The binder covers a patch on a Spirochaetaceae thiol reductase thioredoxin where a helix bearing arginines and hydrophobic side chains lies beside strands and a loop carrying a lysine and a glutamate.

Target sequence: MISLKNLEEAERLISENPMALLYLSRPDCGVCTAIRPKVEGLLKEYPRIRAGYVDLDQIPEAAGRFSVYTIPAILVYAEGKETVREARYISLDDLETRIARPYRFLFS

Starting design, a 93-residue minibinder: NLSDADDEEILARVQKAMKELGEPPAAVRYLRAFIIIASSKVDPAADLPLEERLQMIDQLGEEYREDMRKKGVSDKMLDKIVEIIKDQLRKNN

Nothing here is measured in a lab: every structure is computed, and every effect is judged from the modelled interface. Each step makes substitutions in the baseline, the best binder design so far.

## Step 1: Helix 2

Judge the Ile35Ala+Ser39Thr variant: does predicted binding drop? Yes, sharply. In the baseline, Ile35 rests against target Phe105 and Ser39 grazes target Arg101. The variant cannot be placed reliably. Alanine may leave the aromatic ring poorly covered, though either substitution could be responsible.

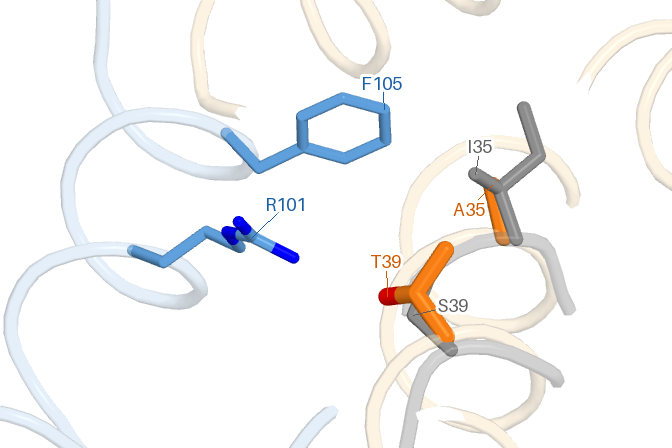
Ile35Ala+Ser39Thr, with old side chains in gray, new ones in orange, and target Arg101 and Phe105 in blue. Each close-up shows one of several predicted models, with close polar atoms joined by dashes; only those that persist from model to model count as bonds in the text.

## Step 2: Near the N-terminus

Briefly: Leu2Val+Asp7Glu and predicted binding? The pair impairs it. Leu2 has a backbone hydrogen bond to target Arg101, while Asp7 forms a salt bridge with that arginine and touches target Phe105. The variant's position is uncertain. Glutamate keeps the charge, so its extra length may fit poorly, or valine may disturb the loop.

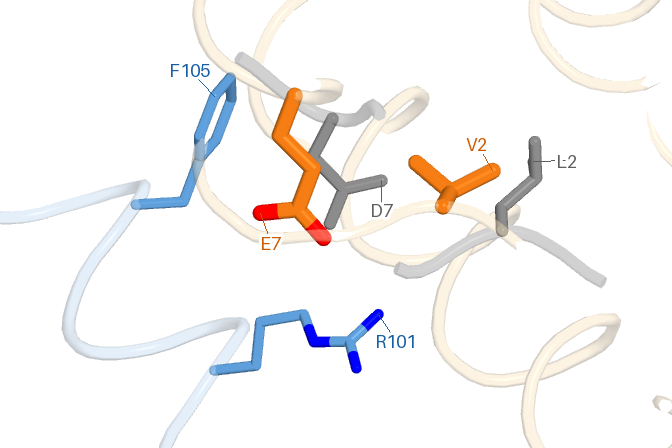
Leu2Val+Asp7Glu with target Arg101 and Phe105.

## Step 3: Positions 8 and 33

Assume Glu8Leu+Ala33Asp is introduced. Is binding predicted to drop? Yes, steeply. Glu8 lies against target Phe105 and Ala33 against target Glu79. No dependable arrangement emerges for the variant, but repulsion between Asp33 and the target's glutamate is a plausible cause.

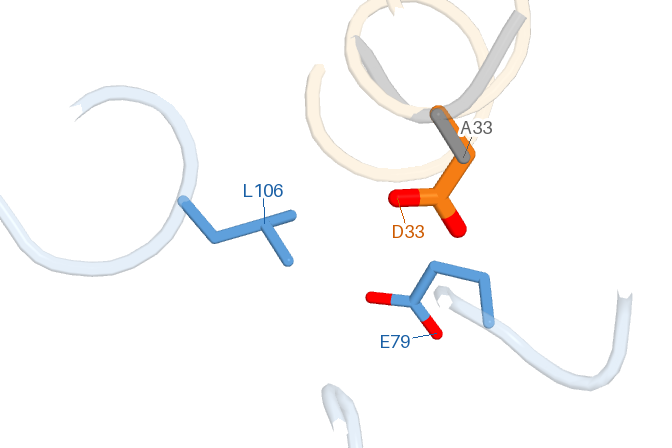
Ala33Asp laid onto the baseline's pose, with target Glu79 and Leu106.

## Step 4: Two acids in helix 1

Judge Asp4Ala+Glu8Pro: does modelled binding fall? Yes, a long way. Asp4 forms salt bridges with target Arg101 and Arg104, which alanine cannot do. Proline, replacing the glutamate beside target Phe105, tends to break helices. Either could explain why the variant finds no convincing placement.

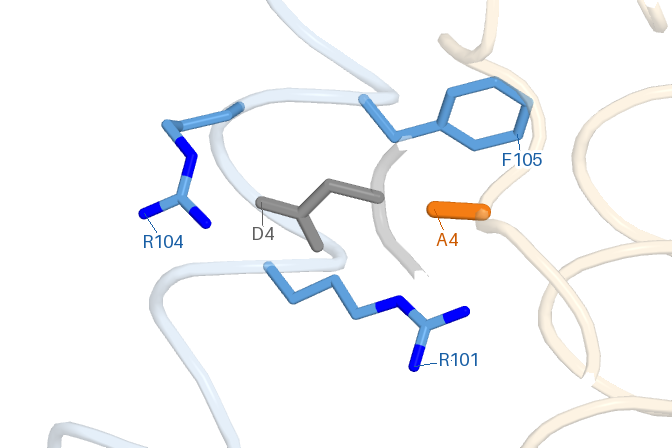
Asp4Ala overlaid on the baseline's pose, with target Arg101, Arg104 and Phe105.

## Step 5: Positions 4 and 44

What does Asp4Glu+Pro44Lys do to predicted binding? It improves it, and the pair enters the baseline. Glu4 keeps the salt bridge to target Arg104 and still leans on target Arg101, but loses that charge pairing. Pro44 has no steady contact, whereas Lys44 sits near the like charge of target Arg98. These contacts do not explain the gain.

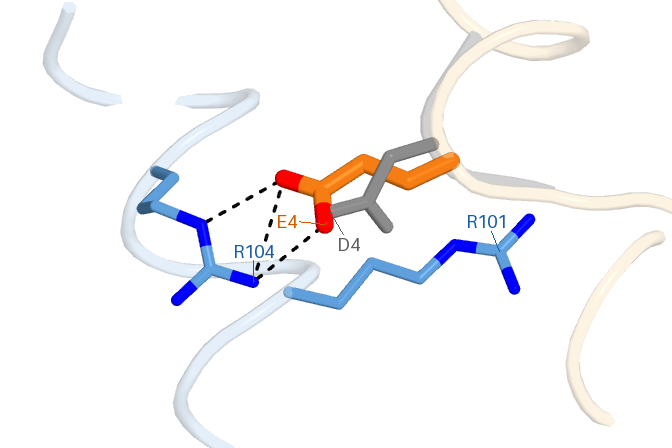
Asp4Glu with target Arg101 and Arg104.

## Step 6: Helices 1 and 3

Suppose Glu4Val+Tyr64His is introduced. Is binding expected to drop? Yes, it is. Val4 touches target Arg101 and Arg104 without a salt bridge, and His64 only brushes target Lys81, where tyrosine packs. These losses seem to outweigh gains elsewhere, including a salt bridge from binder Arg32 to target Glu79.

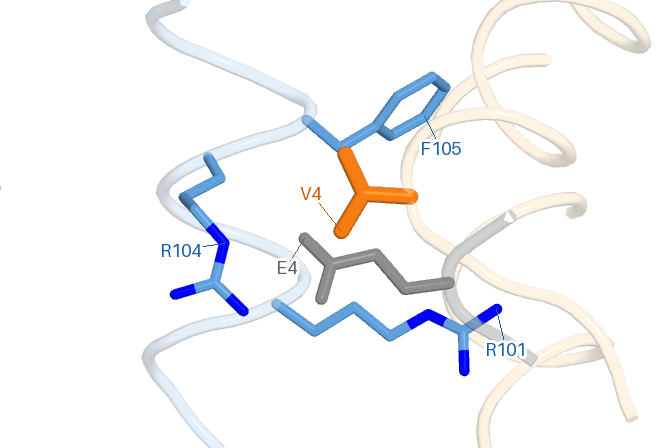
Glu4Val with target Arg101, Arg104 and Phe105.

## Step 7: Two aspartates

Judge Asp7Asn+Asp67Ser: does computed binding drop? Yes, greatly. In the baseline, Asp7 pairs with target Arg101 and Asp67, on helix 3, with target Lys81. Neutral replacements can form neither salt bridge, which may be why the variant has no reliable bound position.

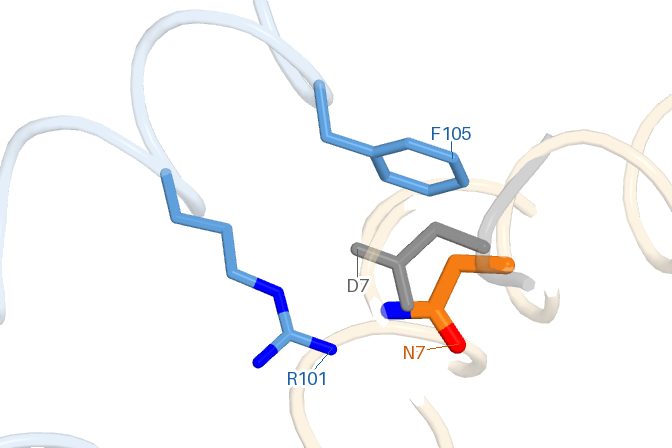
Asp7Asn with target Arg101 and Phe105.

## Step 8: Two threonines

Briefly: Ile35Thr+Asp67Thr and predicted binding? It suffers badly, and the placement is again doubtful. Threonine offers target Phe105 less hydrophobic surface than Ile35 does, and offers target Lys81 none of Asp67's charge. Either loss could matter.

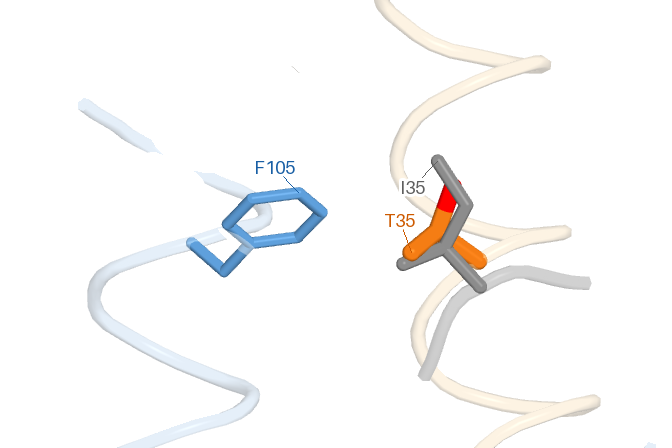
Ile35Thr with target Phe105.

## Step 9: Positions 4 and 32

Assume Glu4Asp+Arg32Lys is introduced. Is binding predicted to drop? No, it stays about level, and the baseline is kept. Asp4 again pairs with both target Arg101 and Arg104. Lys32 preserves arginine's packing and hydrogen bond at target Phe105, and also reaches target Leu106 and the backbone of target Ser108. Together, these charge-preserving substitutions appear tolerated.

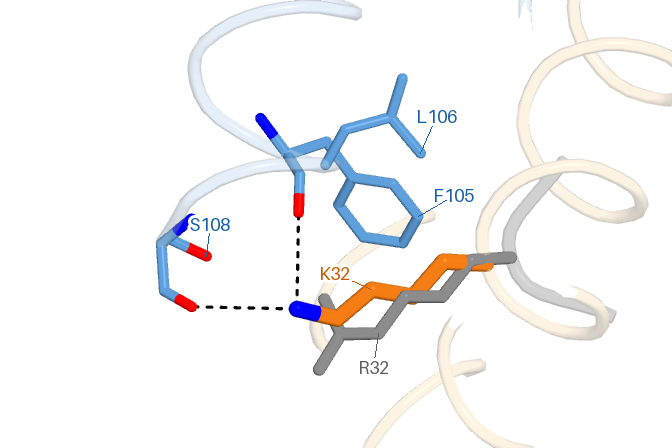
Arg32Lys with target Phe105, Leu106 and Ser108.

## Step 10: A ring in helix 1

Judge Glu8Tyr: does predicted binding drop? No, it climbs, and Tyr8 is carried forward. Tyrosine keeps the contact with target Phe105 and adds a hydrogen bond to target Ser108, while binder Ile37 gains contact with target Thr83. An aromatic ring probably suits the phenylalanine better than a carboxylate does.

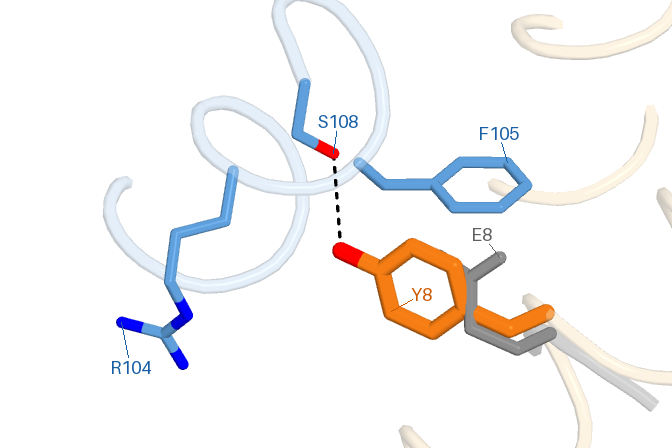
Glu8Tyr with target Arg104, Phe105 and Ser108.

## Step 11: Rings in helix 2

How does Ala33Tyr+Asp43Tyr affect modelled binding? It impairs it severely. Tyr33 touches target Ala78 as well as Glu79. Tyr43 gives up aspartate's salt bridge to target Arg101 and merely skims target Arg98, and binder Ile37 loses target Thr83. Bulk at either site may unsettle helix 2.

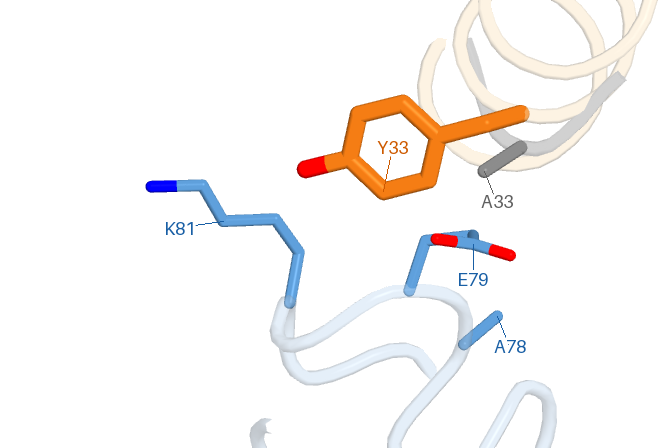
Ala33Tyr with target Ala78, Glu79 and Lys81.

## Step 12: Positions 2 and 43

Assume Leu2Arg+Asp43Asn is introduced. Is binding predicted to drop? Yes, heavily, and the variant's placement cannot be trusted. Both original residues engage target Arg101, Leu2 by a backbone hydrogen bond and Asp43 by a salt bridge. Adding a positive charge while removing a negative one may make this arginine-rich helix harder to approach.

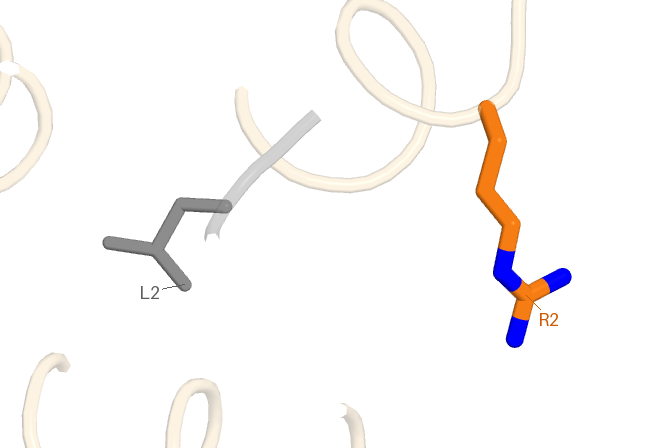
Leu2Arg laid onto the baseline's pose, with no target residue near enough to draw.

## Step 13: Positions 30 and 43

Judge Tyr30Phe+Asp43Asn: does computed binding fall? No, it rises, and both join the baseline. Phe30 settles against target Glu79, which tyrosine hardly reaches, while Asn43 keeps only a faint contact with target Arg101. That salt bridge is therefore dispensable here. This points to Leu2Arg as the trouble in step 12, although Phe30 could be masking a cost of Asn43.

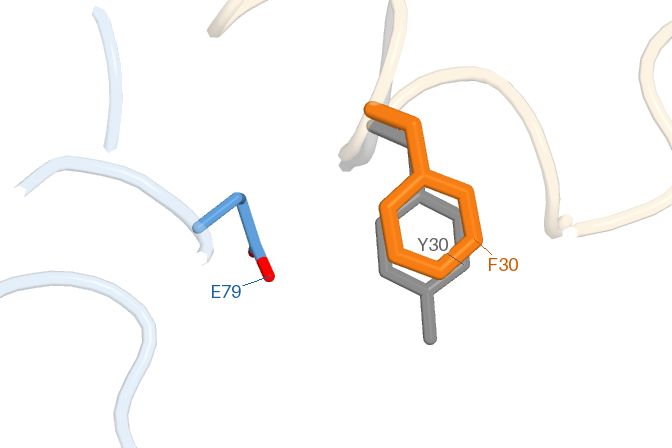
Tyr30Phe with target Glu79.

## Step 14: Position 67

Briefly: Asp67Leu and predicted binding? It weakens. Leucine still lies against target Lys81, but aspartate's salt bridge is gone. Because this substitution comes alone, it is good evidence that the site favors charge pairing over packing alone.

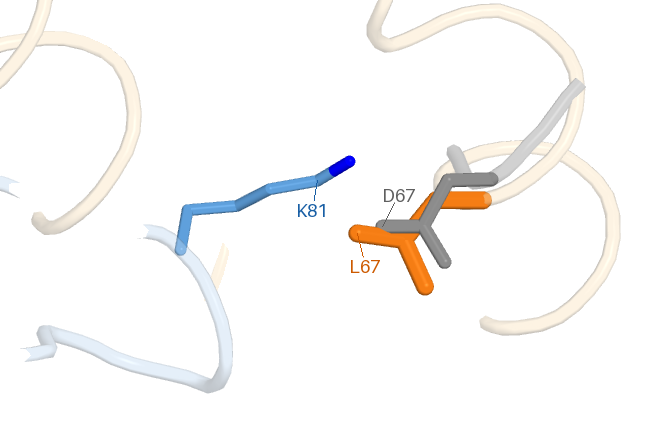
Asp67Leu with target Lys81.

## Step 15: Two basic residues

Suppose Arg29Gln+Lys71Phe is introduced. Is binding expected to drop? Yes, it declines. Gln29 trades arginine's salt bridge with target Glu79 for a hydrogen bond to the backbone of target Leu106. Phe71 loses lysine's glancing contact with the same glutamate. Removing positive charge around that acid is a likely cost.

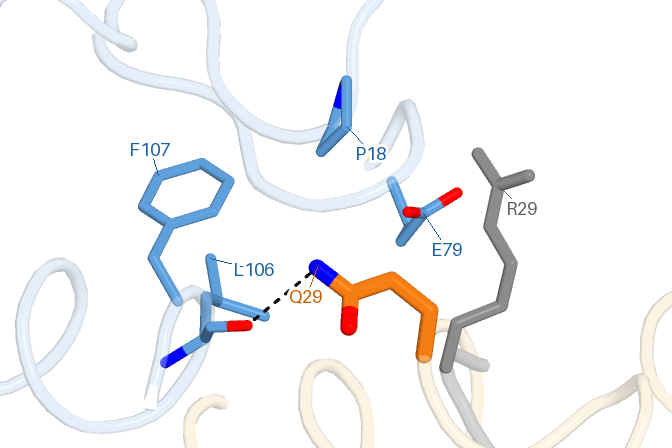
Arg29Gln with target Pro18, Glu79, Leu106 and Phe107.

## Step 16: Position 70

Judge Lys70Glu: does predicted binding drop? Yes, it drops. Neither side chain makes a lasting contact with the target from this helix 3 position, so the contacts leave the result unexplained.

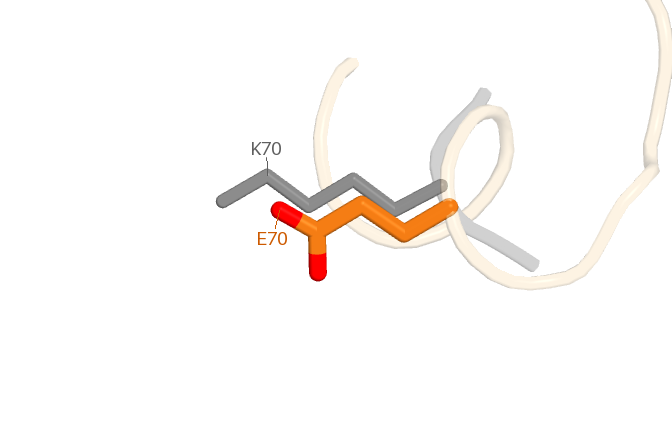
Lys70Glu, with no target residue close enough to show.

## Step 17: Helix 1 and a loop

What does Leu11Met+Ala27Ser do to modelled binding? It improves it, giving a new baseline. Met11, like leucine, rests on target Phe105, and loop position 27 has no steady contact either way. Binder Tyr8 gains packing on target Ser108. Binder Arg29 meets target Pro18, but nears target Arg48 and loses its salt bridge to target Glu79. Flexible methionine may fit the ring better, though these mixed changes give no clear cause.

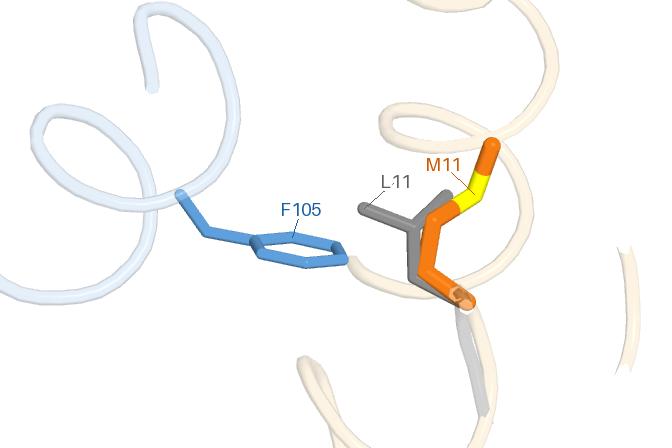
Leu11Met with target Phe105.

## Step 18: Positions 37 and 70

Assume Ile37Val+Lys70Glu is introduced. Is binding predicted to drop? No, it holds roughly steady, and the baseline stands. Ile37 presses on target Lys81 and Thr83, whereas valine only grazes them and target Glu82. Binder Ile36 now reaches target Thr83, and binder Ser40 hydrogen-bonds to that residue's backbone. These gains may offset Glu70, which still has no steady contact.

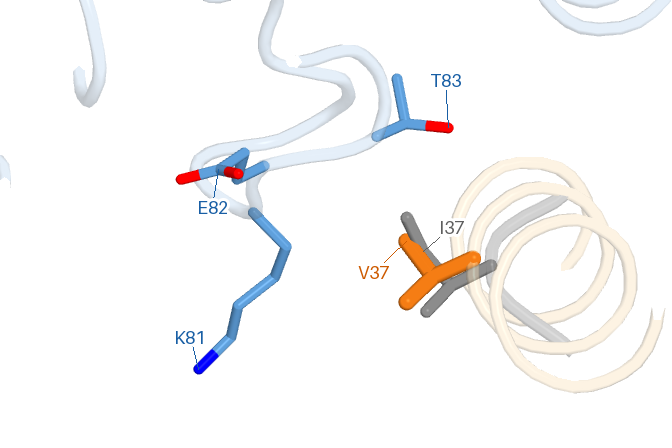
Ile37Val with target Lys81, Glu82 and Thr83.

## Step 19: Positions 28 and 37

Judge Val28Leu+Ile37Val: does predicted binding drop? No, it climbs, and both are kept. Position 28 has no stable target contact before or after. Val37 lightly touches target Lys81 and Glu82, and binder Ile36 again gains target Thr83, although some contacts with target Ser108 are lost. The smaller valine may let its neighbor approach the strand, but neither substitution is tested alone.

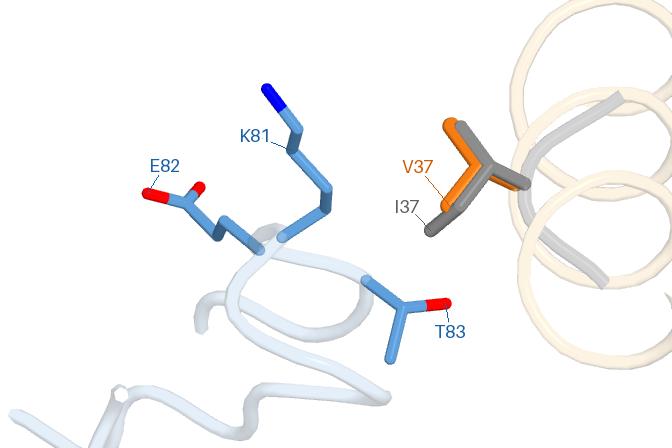
Ile37Val beside target Lys81, Glu82 and Thr83.

## What the predictions favor

The step 19 design is the best overall, with far better predicted binding than the start. It carries Asp4Glu+Glu8Tyr+Leu11Met+Ala27Ser+Val28Leu+Tyr30Phe+Ile37Val+Asp43Asn+Pro44Lys.

Final sequence: NLSEADDYEIMARVQKAMKELGEPPASLRFLRAFIIVASSKVNKAADLPLEERLQMIDQLGEEYREDMRKKGVSDKMLDKIVEIIKDQLRKNN

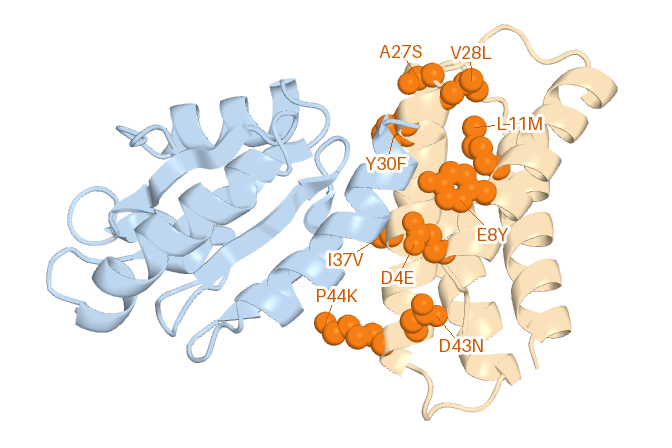
The final complex, with the target pale blue, the binder pale orange, and side chains that differ from the start as orange spheres.

The predictions favor a largely hydrophobic cradle for target Phe105: an aromatic ring at binder position 8 and nonpolar side chains at 11, 35 and 36. Of the retained substitutions, only Glu8Tyr is shown to help by itself. A long basic side chain at 32, arginine or apparently lysine, adds packing and hydrogen bonding at the end of the target helix.

Around this center, the models favor acids at binder positions 4 and 7 facing target Arg104 and Arg101, and binder Asp67 and Tyr64 against target Lys81. Near target Glu79, the best design has Arg29, Phe30 and a small Ala33, with Val37 further along the helix. Binder position 43 need not be acidic.

The clearest things to avoid are replacing the acid at 67 with a hydrophobic residue and reversing the charge at 70 on its own. Paired substitutions also caution, less specifically, against a small or polar residue at 35, an acid or bulky ring at 33, proline in helix 1, loss of charge at 4 or 29, and changes to binder Leu2 or Asp7.